The target is a surface-adhesin protein E-like domain-containing protein from Pseudomonadota.

Target sequence: MNKLITVILGLLLSSACYASGNWVKIMENEDAVLFLDKDSITQTQVEHVKRAELIFNNKKNAYSTVTVYEINCKSKQDHRVKISDYEKADAQGKLLGSQVINEPLEPADQRAVDLICH

Starting nanobody, numbered sequentially along the chain: QVQLQESGGGLVQAGDSLRLSCTTSGSTPRIPYDGWFRQAPGEEREFGASINRWGYQNYADSVKGRFTISRDNAKNTVYLQMNSLKAEDTAVYYCAAPSLDPRSVFEFTNYWGQGTQVTVSS

Computed backbone of the complex, before any changes:
């Protein structure tokens, strides 16, 4: 086993810097795609409430929007709590702007319950 | 439901200017991005310009320096100022916005206008 190969594999093009997370494709059409980042799922300080991030890529002009979202796994309601826009797809490039938002709670999609609430 | 309505198209001479408008209507429009696309006869629809809610603008190379996109949030309107028009700019112009659904975190919808014709004669 050669330590040199490990060094070159260390170059595994970490320089490539791809955002290859554990993302689940939620919805896609010719103009956009929406992902859930499964590694972003966390339990909040509020009982039954989990937080996750979704990534929205606009295919036609290559920008992206990341939303922070919260779901109550008991009541099965959710909403977005923060929006951030990025210069490139996959939350890459410069952060263009960010806003904490207060969207009304809505009934959660069953897919969100299944993916996030076990 | 969100609707997009384009206006401002017409017949002009090469070198002229036009200003297109795209007005968003609906009970709770939440379009964070507006884009202008165009389609010449027999061609695929192509990207022209876009603007996000923060005012960040993006342009296709074919229109950079001649077209300017802007927005008036109070009127829910996005404008496309087209200067130094060329015959090759002749197309139907559509405003469009793939937008996160305001009532469902796991959904998005594409909104398209019906289009406005721009014809540039030599």
């Amino acid at each position: 086993m050669n330590k040199l190969i490990t060094v070159i594999l260390g170059l595994l093009l970490s320089s490539a810097c791809y955002a290859s997370g554990n993302w689940v494709k939620i919805m896609e059409n010719e103009d956009a795609v929406l992902f859930l980042d499964k590694d972003s799922i966390t339990q909040t300080q509020v009982e039954h409430v989990k937080r996750a991030e979704l990534i929205f890529n606009n295919k036609k002009n290559a920008y992206s929007t990341v939303t922070v979202y919260e779901i109550n796994c008991k009541s099965k309601q959710d909403h977005r709590v923060k929006i951030s826009d990025y210069e490139k797809a996959d939350a890459q490039g410069k952060l263009l702007g960010s806003q904490v938002i207060n969207e009304p709670l809505e009934p959660a999609d069953q897919r969100a319950v299944d993916l996030i609430c076990h | 439901q969100v609707q997009l309505q384009e206006s401002g198209g017409g017949l002009v001479q090469a070198g002229d200017s036009l200003r297109l408008s795209c007005t968003t209507s609906g009970s709770t429009p939440r379009i964070p991005y507006d884009g202008w696309f165009r389609q010449a006869p027999g061609e695929e629809r192509e990207f022209g310009a876009s603007i996000n809610r923060w005012g960040y603008q993006n342009y296709a190379d074919s229109v950079k320096g001649r077209f300017t996109i802007s927005r008036d949030n109070a009127k829910n309107t996005v404008y496309l100022q087209m200067n130094s028009l060329k015959a090759e700019d002749t197309a139907v112009y559509y405003c469009a916005a793939p937008s996160l659904d305001p009532r469902s975190v796991f959904e998005f919808t594409n909104y398209w206008g019906q289009g406005t014709q721009v014809t540039v004669s030599s």

All structures and outcomes here are computed, with each effect judged at a predicted interface rather than measured.

The first mutant puts alanine in place of the binder's Pro32, lysine in place of Arg103 and tyrosine in place of Phe106. It ranks far worse than the starting design, with no reliable binding position. Originally, Pro32 in CDR1 has no lasting contact, while Arg103 in CDR3 rests against the target's Glu106. Phe106, also in CDR3, nestles among the target's Ile26, Leu54, Tyr69, Asp109, Arg111 and Ala112, so it seemingly has the most to lose.

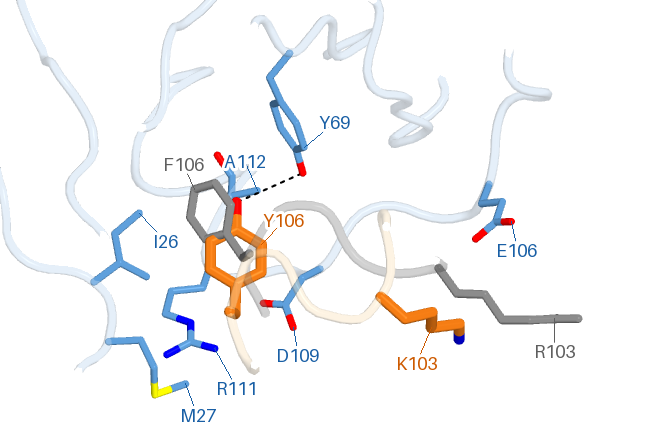
Tyrosine for Phe106 and lysine for Arg103 near the target's Ile26, Tyr69 and Glu106, with old side chains gray, new ones orange and target residues blue. Dashes in these pictures mark polar contacts in a single prediction; a bond that most other predictions lack is treated as absent in the text.

Leucine in place of Arg30, glycine in place of Asn58 and tyrosine in place of Phe106 are predicted to be very damaging together, leaving the placement uncertain. The binder's Arg30 has no regular partner, and its Asn58 only grazes the target's Asn61. Suspicion falls on tyrosine's hydroxyl, which may fit poorly in a largely nonpolar pocket.

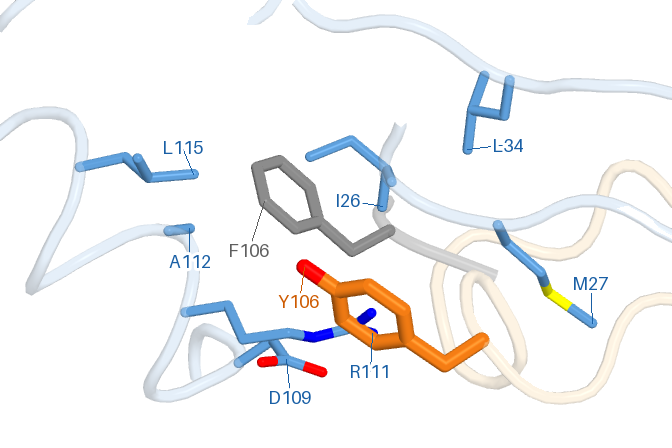
Tyrosine for Phe106, overlaid on the earlier pose, by the target's Ile26, Leu34 and Ala112.

Phenylalanine in place of Tyr33, tyrosine in place of Trp54 and lysine in place of Arg103 are predicted to be tolerated, ranking about level with the start. Phe33 still meets the target's Tyr63, and Lys103 its Glu106. In CDR2, Tyr54 loses tryptophan's hydrogen bond to the target's Asp85 but still covers Asp85, Leu96 and Gly97, and bonds to the backbone of Ser98. These conservative swaps preserve most contacts, but none is carried forward.

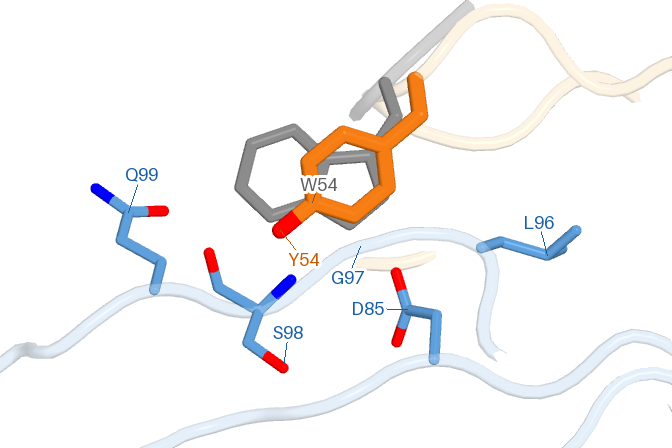
Tyrosine for Trp54 against the target's Asp85, Leu96, Gly97 and Ser98.

With proline in place of Tyr33 and tryptophan in place of Asn58, the binder falls far behind in the prediction and cannot be placed reliably. Proline removes the ring that lay against the target's Tyr63 and constrains the backbone, while tryptophan adds bulk near its Asn61. Either could be responsible.

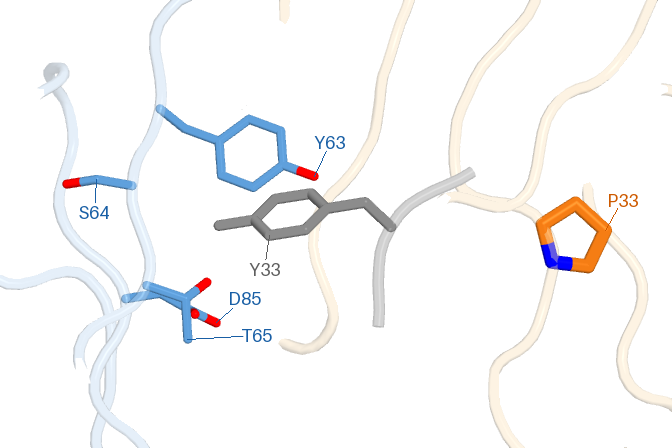
Proline for Tyr33, overlaid on the earlier pose, near the target's Tyr63 and Thr65.

Another mutant has valine in place of Asn58, tyrosine in place of Leu100 and glycine in place of Phe106. It badly underperforms in silico, with no dependable pose. Leu100 normally touches the target's Phe56, where tyrosine may be too large. Glycine at 106 would empty the pocket beside the target's Ile26 and Leu54, probably a serious loss.

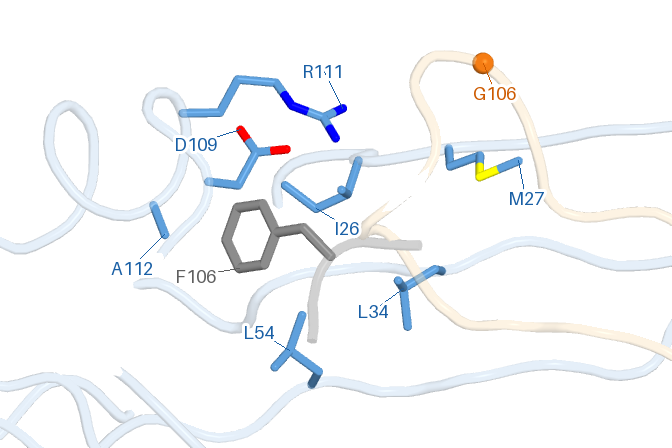
Glycine for Phe106, overlaid on the earlier pose, by the target's Ile26, Leu34 and Leu54.

Arginine in place of Tyr56, paired with tyrosine in place of Phe106, is predicted to weaken binding sharply, and no clear complex emerges. The binder's Tyr56 in CDR2 lies against the target's Leu96, a greasy partner that may suit a ring better than a flexible, charged chain. The swap at 106 clouds that reading.

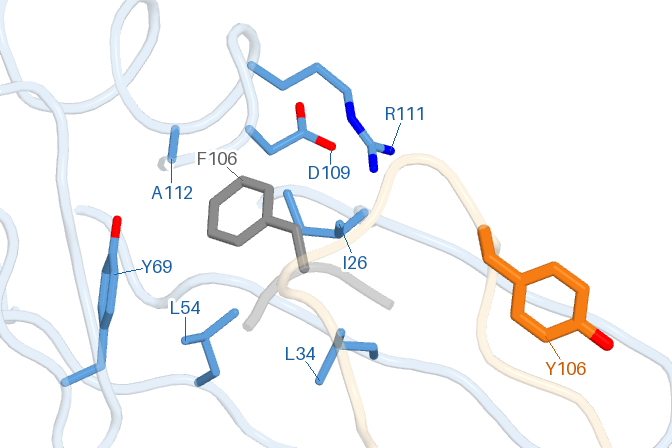
Tyrosine for Phe106, overlaid on the earlier pose, among the target's Ile26, Leu54 and Tyr69.

Serine in place of Asp101, tyrosine in place of Phe106 and threonine in place of Asn110 rank far worse, without a trustworthy pose. Asp101 bonds to the target's Arg80 through its backbone, which serine could also do. Asn110 hydrogen-bonds to the target's Asn29 and Asp31, which the shorter threonine may struggle to reach.

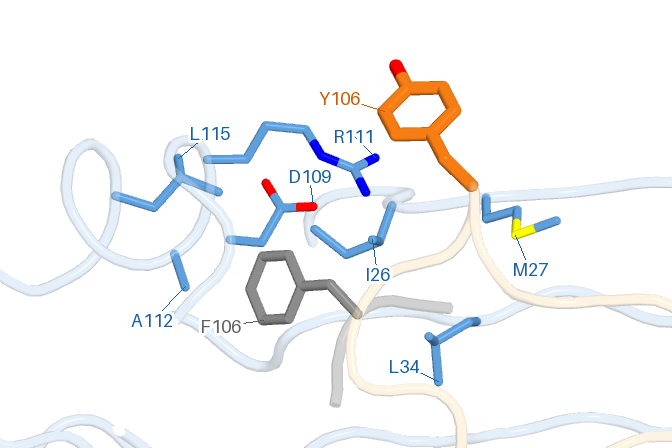
Tyrosine for Phe106, overlaid on the earlier pose, near the target's Asp109, Arg111 and Leu115.

Combining tyrosine in place of Phe106 with serine in place of Glu107 leaves the mutant far behind in the prediction, its position unresolved. Glu107 forms a salt bridge with the target's Arg111 but also sits near the like-charged Asp109. Serine would remove both attraction and repulsion, and its effect cannot be separated from its neighbour's.

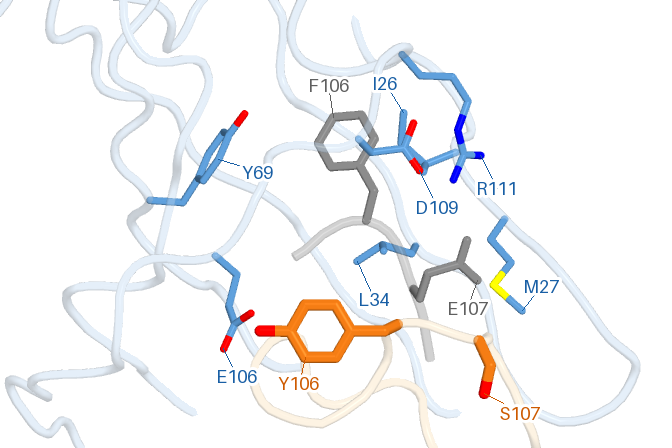
Tyrosine for Phe106 and serine for Glu107, overlaid on the earlier pose, near the target's Asp109 and Arg111.

Serine in place of Trp54, tryptophan in place of Asp101 and tyrosine in place of Glu107 are predicted to be highly damaging, and the binder finds no convincing seat. Serine is too small to cover the target's Leu96 to Gln99 as tryptophan does. The other swaps trade acids for bulky rings near the target's Arg80 and Arg111, so several causes are plausible.

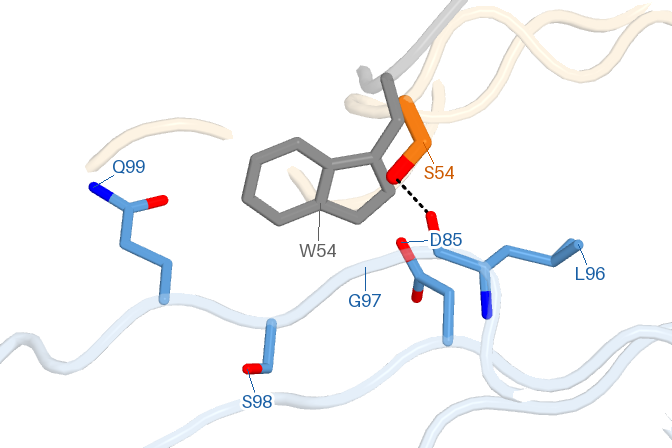
Serine for Trp54 beside the target's Asp85 and Leu96 to Gln99.

A mutant with phenylalanine in place of Tyr33 and tyrosine in place of Phe106 ranks far worse and lacks a reliable pose. This pairing is informative, because Phe33 kept its contact with the target's Tyr63 in the earlier tolerated mutant. That points to Tyr106: the pocket around the target's Leu54 and Tyr69 seems unable to accommodate even an added hydroxyl.

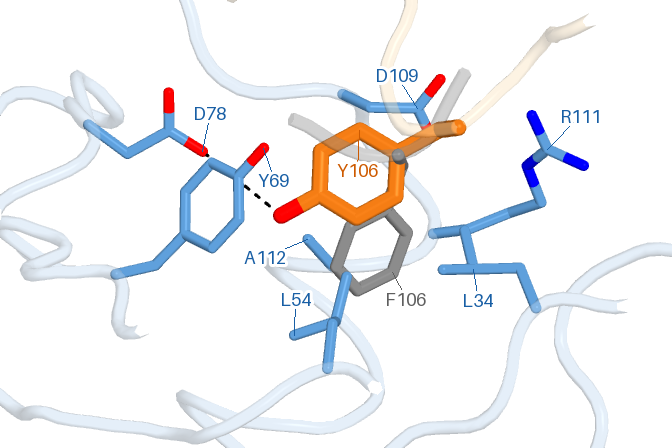
Tyrosine for Phe106 among the target's Leu54, Tyr69 and Asp78.

Phenylalanine in place of Tyr33 and glycine in place of Asn58 come out ahead in the prediction. Where Tyr33 met only the target's Tyr63, Phe33 also reaches its Phe56 and Asn58, settling into an aromatic cluster. The binder's Gly58 just brushes the target's Asn61 and Tyr63. Elsewhere, the binder's Pro32 gains the target's Thr65 and its Phe47 gains Lys60, though its Arg30 approaches the like-charged Arg80. Phe33 made no extra contacts in the tolerated mutant, so glycine may let the interface resettle. Both swaps are kept in what becomes the best design so far.

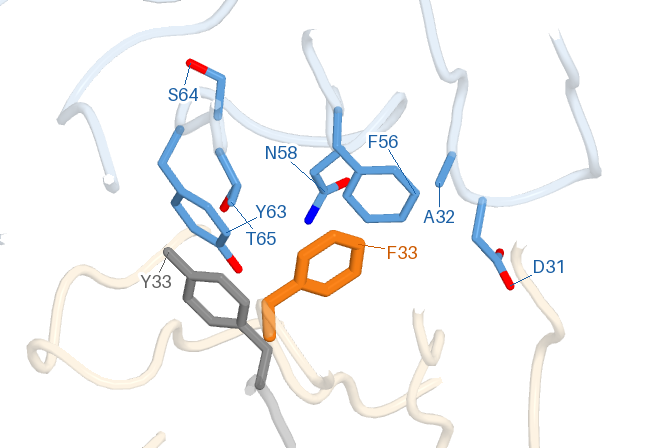
Phenylalanine for Tyr33 beside the target's Phe56, Asn58 and Tyr63.

On that background, tyrosine in place of Trp54, lysine in place of Arg103 and asparagine in place of Ser104 are predicted to strengthen binding. Tyr54 still covers the target's Asp85, Leu96 and Gly97, without the hydrogen bond to Asp85, and Lys103 stays against its Glu106. Asn104 retains serine's backbone bond to the target's Arg80 and adds a hydrogen bond to Asp109, a natural partner for an amide. That is the likeliest gain, since the other two swaps appeared in the neutral mutant, though asparagine is never tested alone. All three are carried forward.

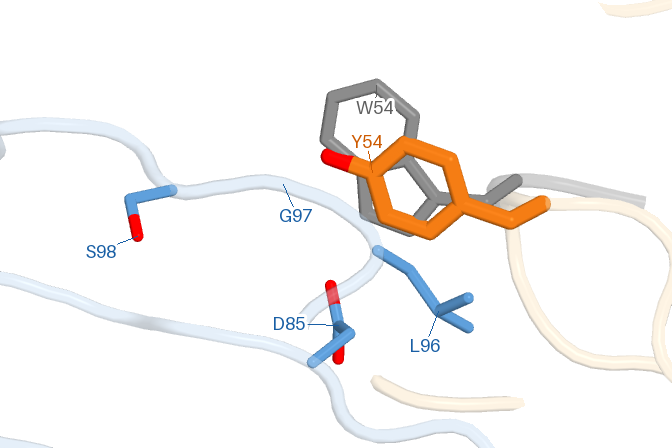
Tyrosine for Trp54 over the target's Asp85, Leu96 and Gly97.

Arginine in place of Tyr56 with serine in place of Glu107 greatly underperforms the best design so far in silico. Arg56 bonds to the backbone of the target's Glu87 but gives up the ring's packing against Glu87 and Leu96. Ser107 forfeits the salt bridge to the target's Arg111 and only skims its Met27. The new bond and the relief from the target's Asp109 apparently cannot cover these losses.

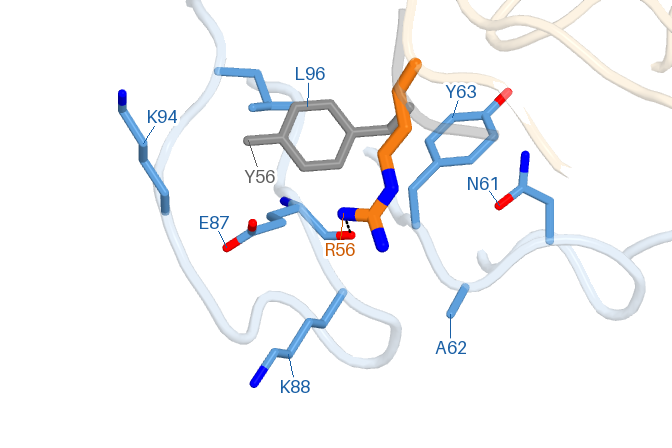
Arginine for Tyr56 near the target's Glu87, Lys94 and Leu96.

Leucine in place of Arg30, arginine in place of Tyr56 and tyrosine in place of Phe106 rank far worse, with no settled placement. In the best design so far, Arg30 forms a salt bridge with the target's Glu103, which leucine cannot do. Phe106 now also reaches the target's Leu115, and the suspect hydroxyl may again upset this nonpolar site.

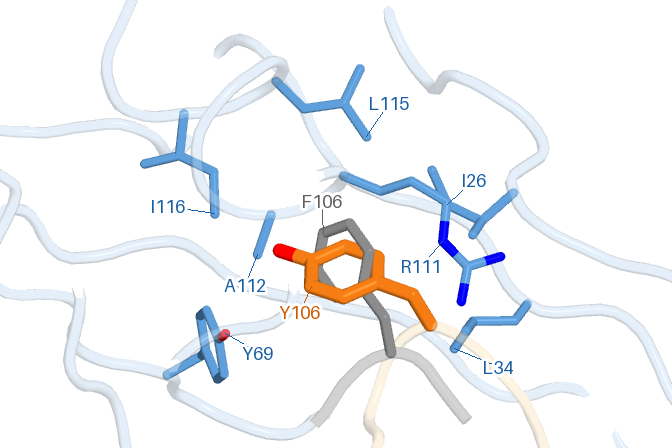
Tyrosine for Phe106 among the target's Ile26, Tyr69 and Leu115.

Phenylalanine in place of Tyr56 and aspartate in place of Pro102 come out behind in the prediction. Phe56 keeps tyrosine's contacts with the target's Glu87 and Leu96. Pro102 lightly touched the target's Arg80, Glu103 and Glu106, whereas Asp102 brushes only Arg80, and the binder's Phe106 loses the target's Leu115. The contacts give no clear cause, though exchanging a rigid proline for an acid near two glutamates could unsettle CDR3.

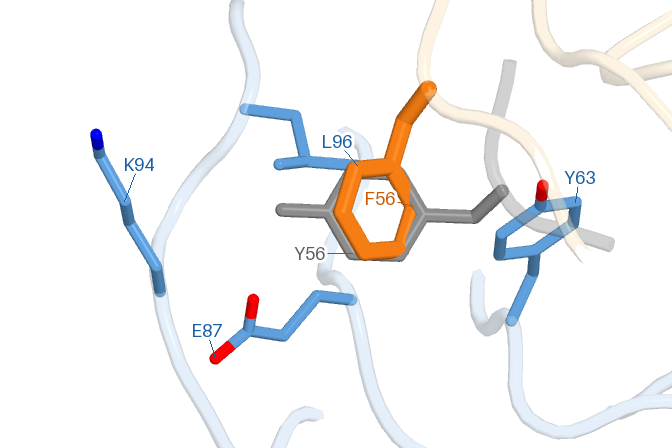
Phenylalanine for Tyr56 beside the target's Glu87 and Leu96.

With alanine in place of Pro32, arginine in place of Tyr56 and tyrosine in place of Phe106, predicted binding weakens greatly and the pose becomes unreliable. Pro32 now lies against the target's Phe56 and Thr65, where alanine offers less surface. Its share is unknown, since both companion swaps appear only in poorly ranked mutants.

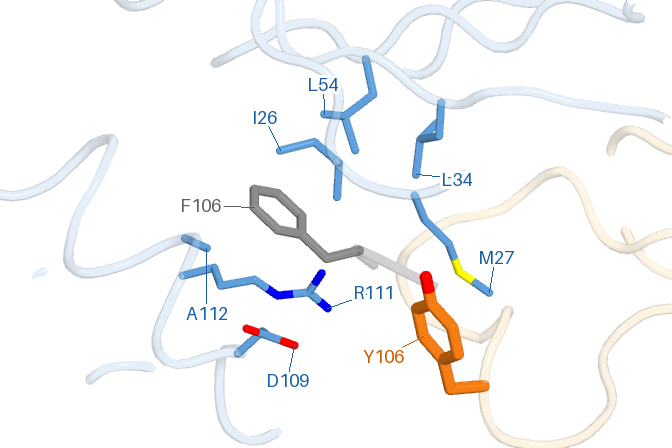
Tyrosine for Phe106, overlaid on the earlier pose, by the target's Ile26, Leu54 and Arg111.

Leucine in place of Arg30, glycine in place of Arg53 and arginine in place of Tyr56 are predicted to be strongly damaging. Leu30 finds the target's Ile83 but loses the salt bridge to Glu103. Gly53 abandons the bridge to the target's Asp85, and Arg56 keeps Leu96 but not Glu87. The binder's Asn104 also loses its backbone bond to the target's Arg80. A small nonpolar gain seems poor compensation for the lost charge pairs.

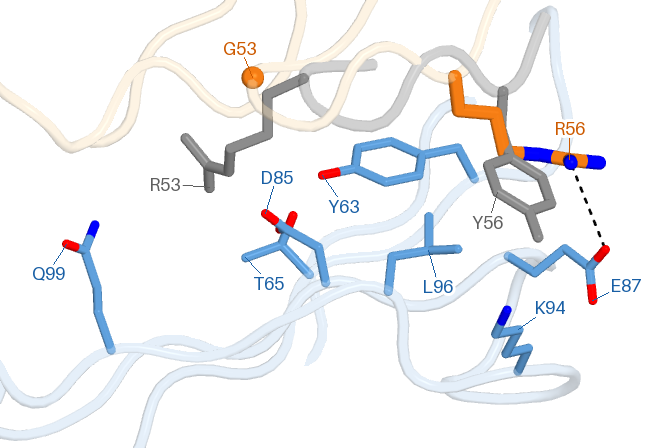
Arginine for Tyr56 and glycine for Arg53 near the target's Asp85, Glu87 and Leu96.

The best design overall carries Phe33, Tyr54, Gly58, Lys103 and Asn104. It ranks far better than the start, with a confidently predicted interface.

Final sequence: QVQLQESGGGLVQAGDSLRLSCTTSGSTPRIPFDGWFRQAPGEEREFGASINRYGYQGYADSVKGRFTISRDNAKNTVYLQMNSLKAEDTAVYYCAAPSLDPKNVFEFTNYWGQGTQVTVSS

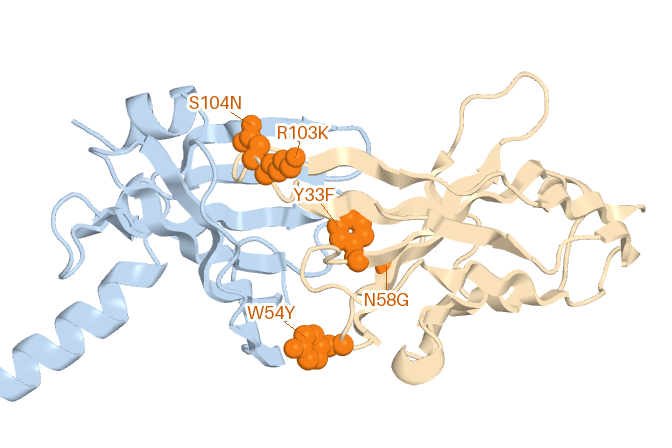
The whole final complex, with the target pale blue, the binder pale orange and side chains that differ from the start as orange spheres.

The predictions favor a binder anchored by nonpolar CDR3 side chains. Phenylalanine at 106 fills the pocket around the target's Ile26, Leu54, Tyr69 and Leu115, and every mutant with tyrosine or glycine there ranks far worse. The binder's Val105 and Phe108, never varied, extend that surface, while Leu100 meets the target's Phe56. Outside CDR3, the preferred pattern is phenylalanine at 33 with glycine at 58, and aromatic rings at 54 and 56 over the target's Leu96.

Around these, the predictions favor matched polar partners: the binder's Arg30 for the target's Glu103, Arg53 for Asp85, Asn104 for Asp109, Glu107 for Arg111, and Asn110 for Asn29 and Asp31. Above all, they argue against a hydroxyl at 106. Arginine at 56, a tiny side chain at 54, proline at 33 and broken salt bridges also look best avoided, though each appears only alongside other swaps.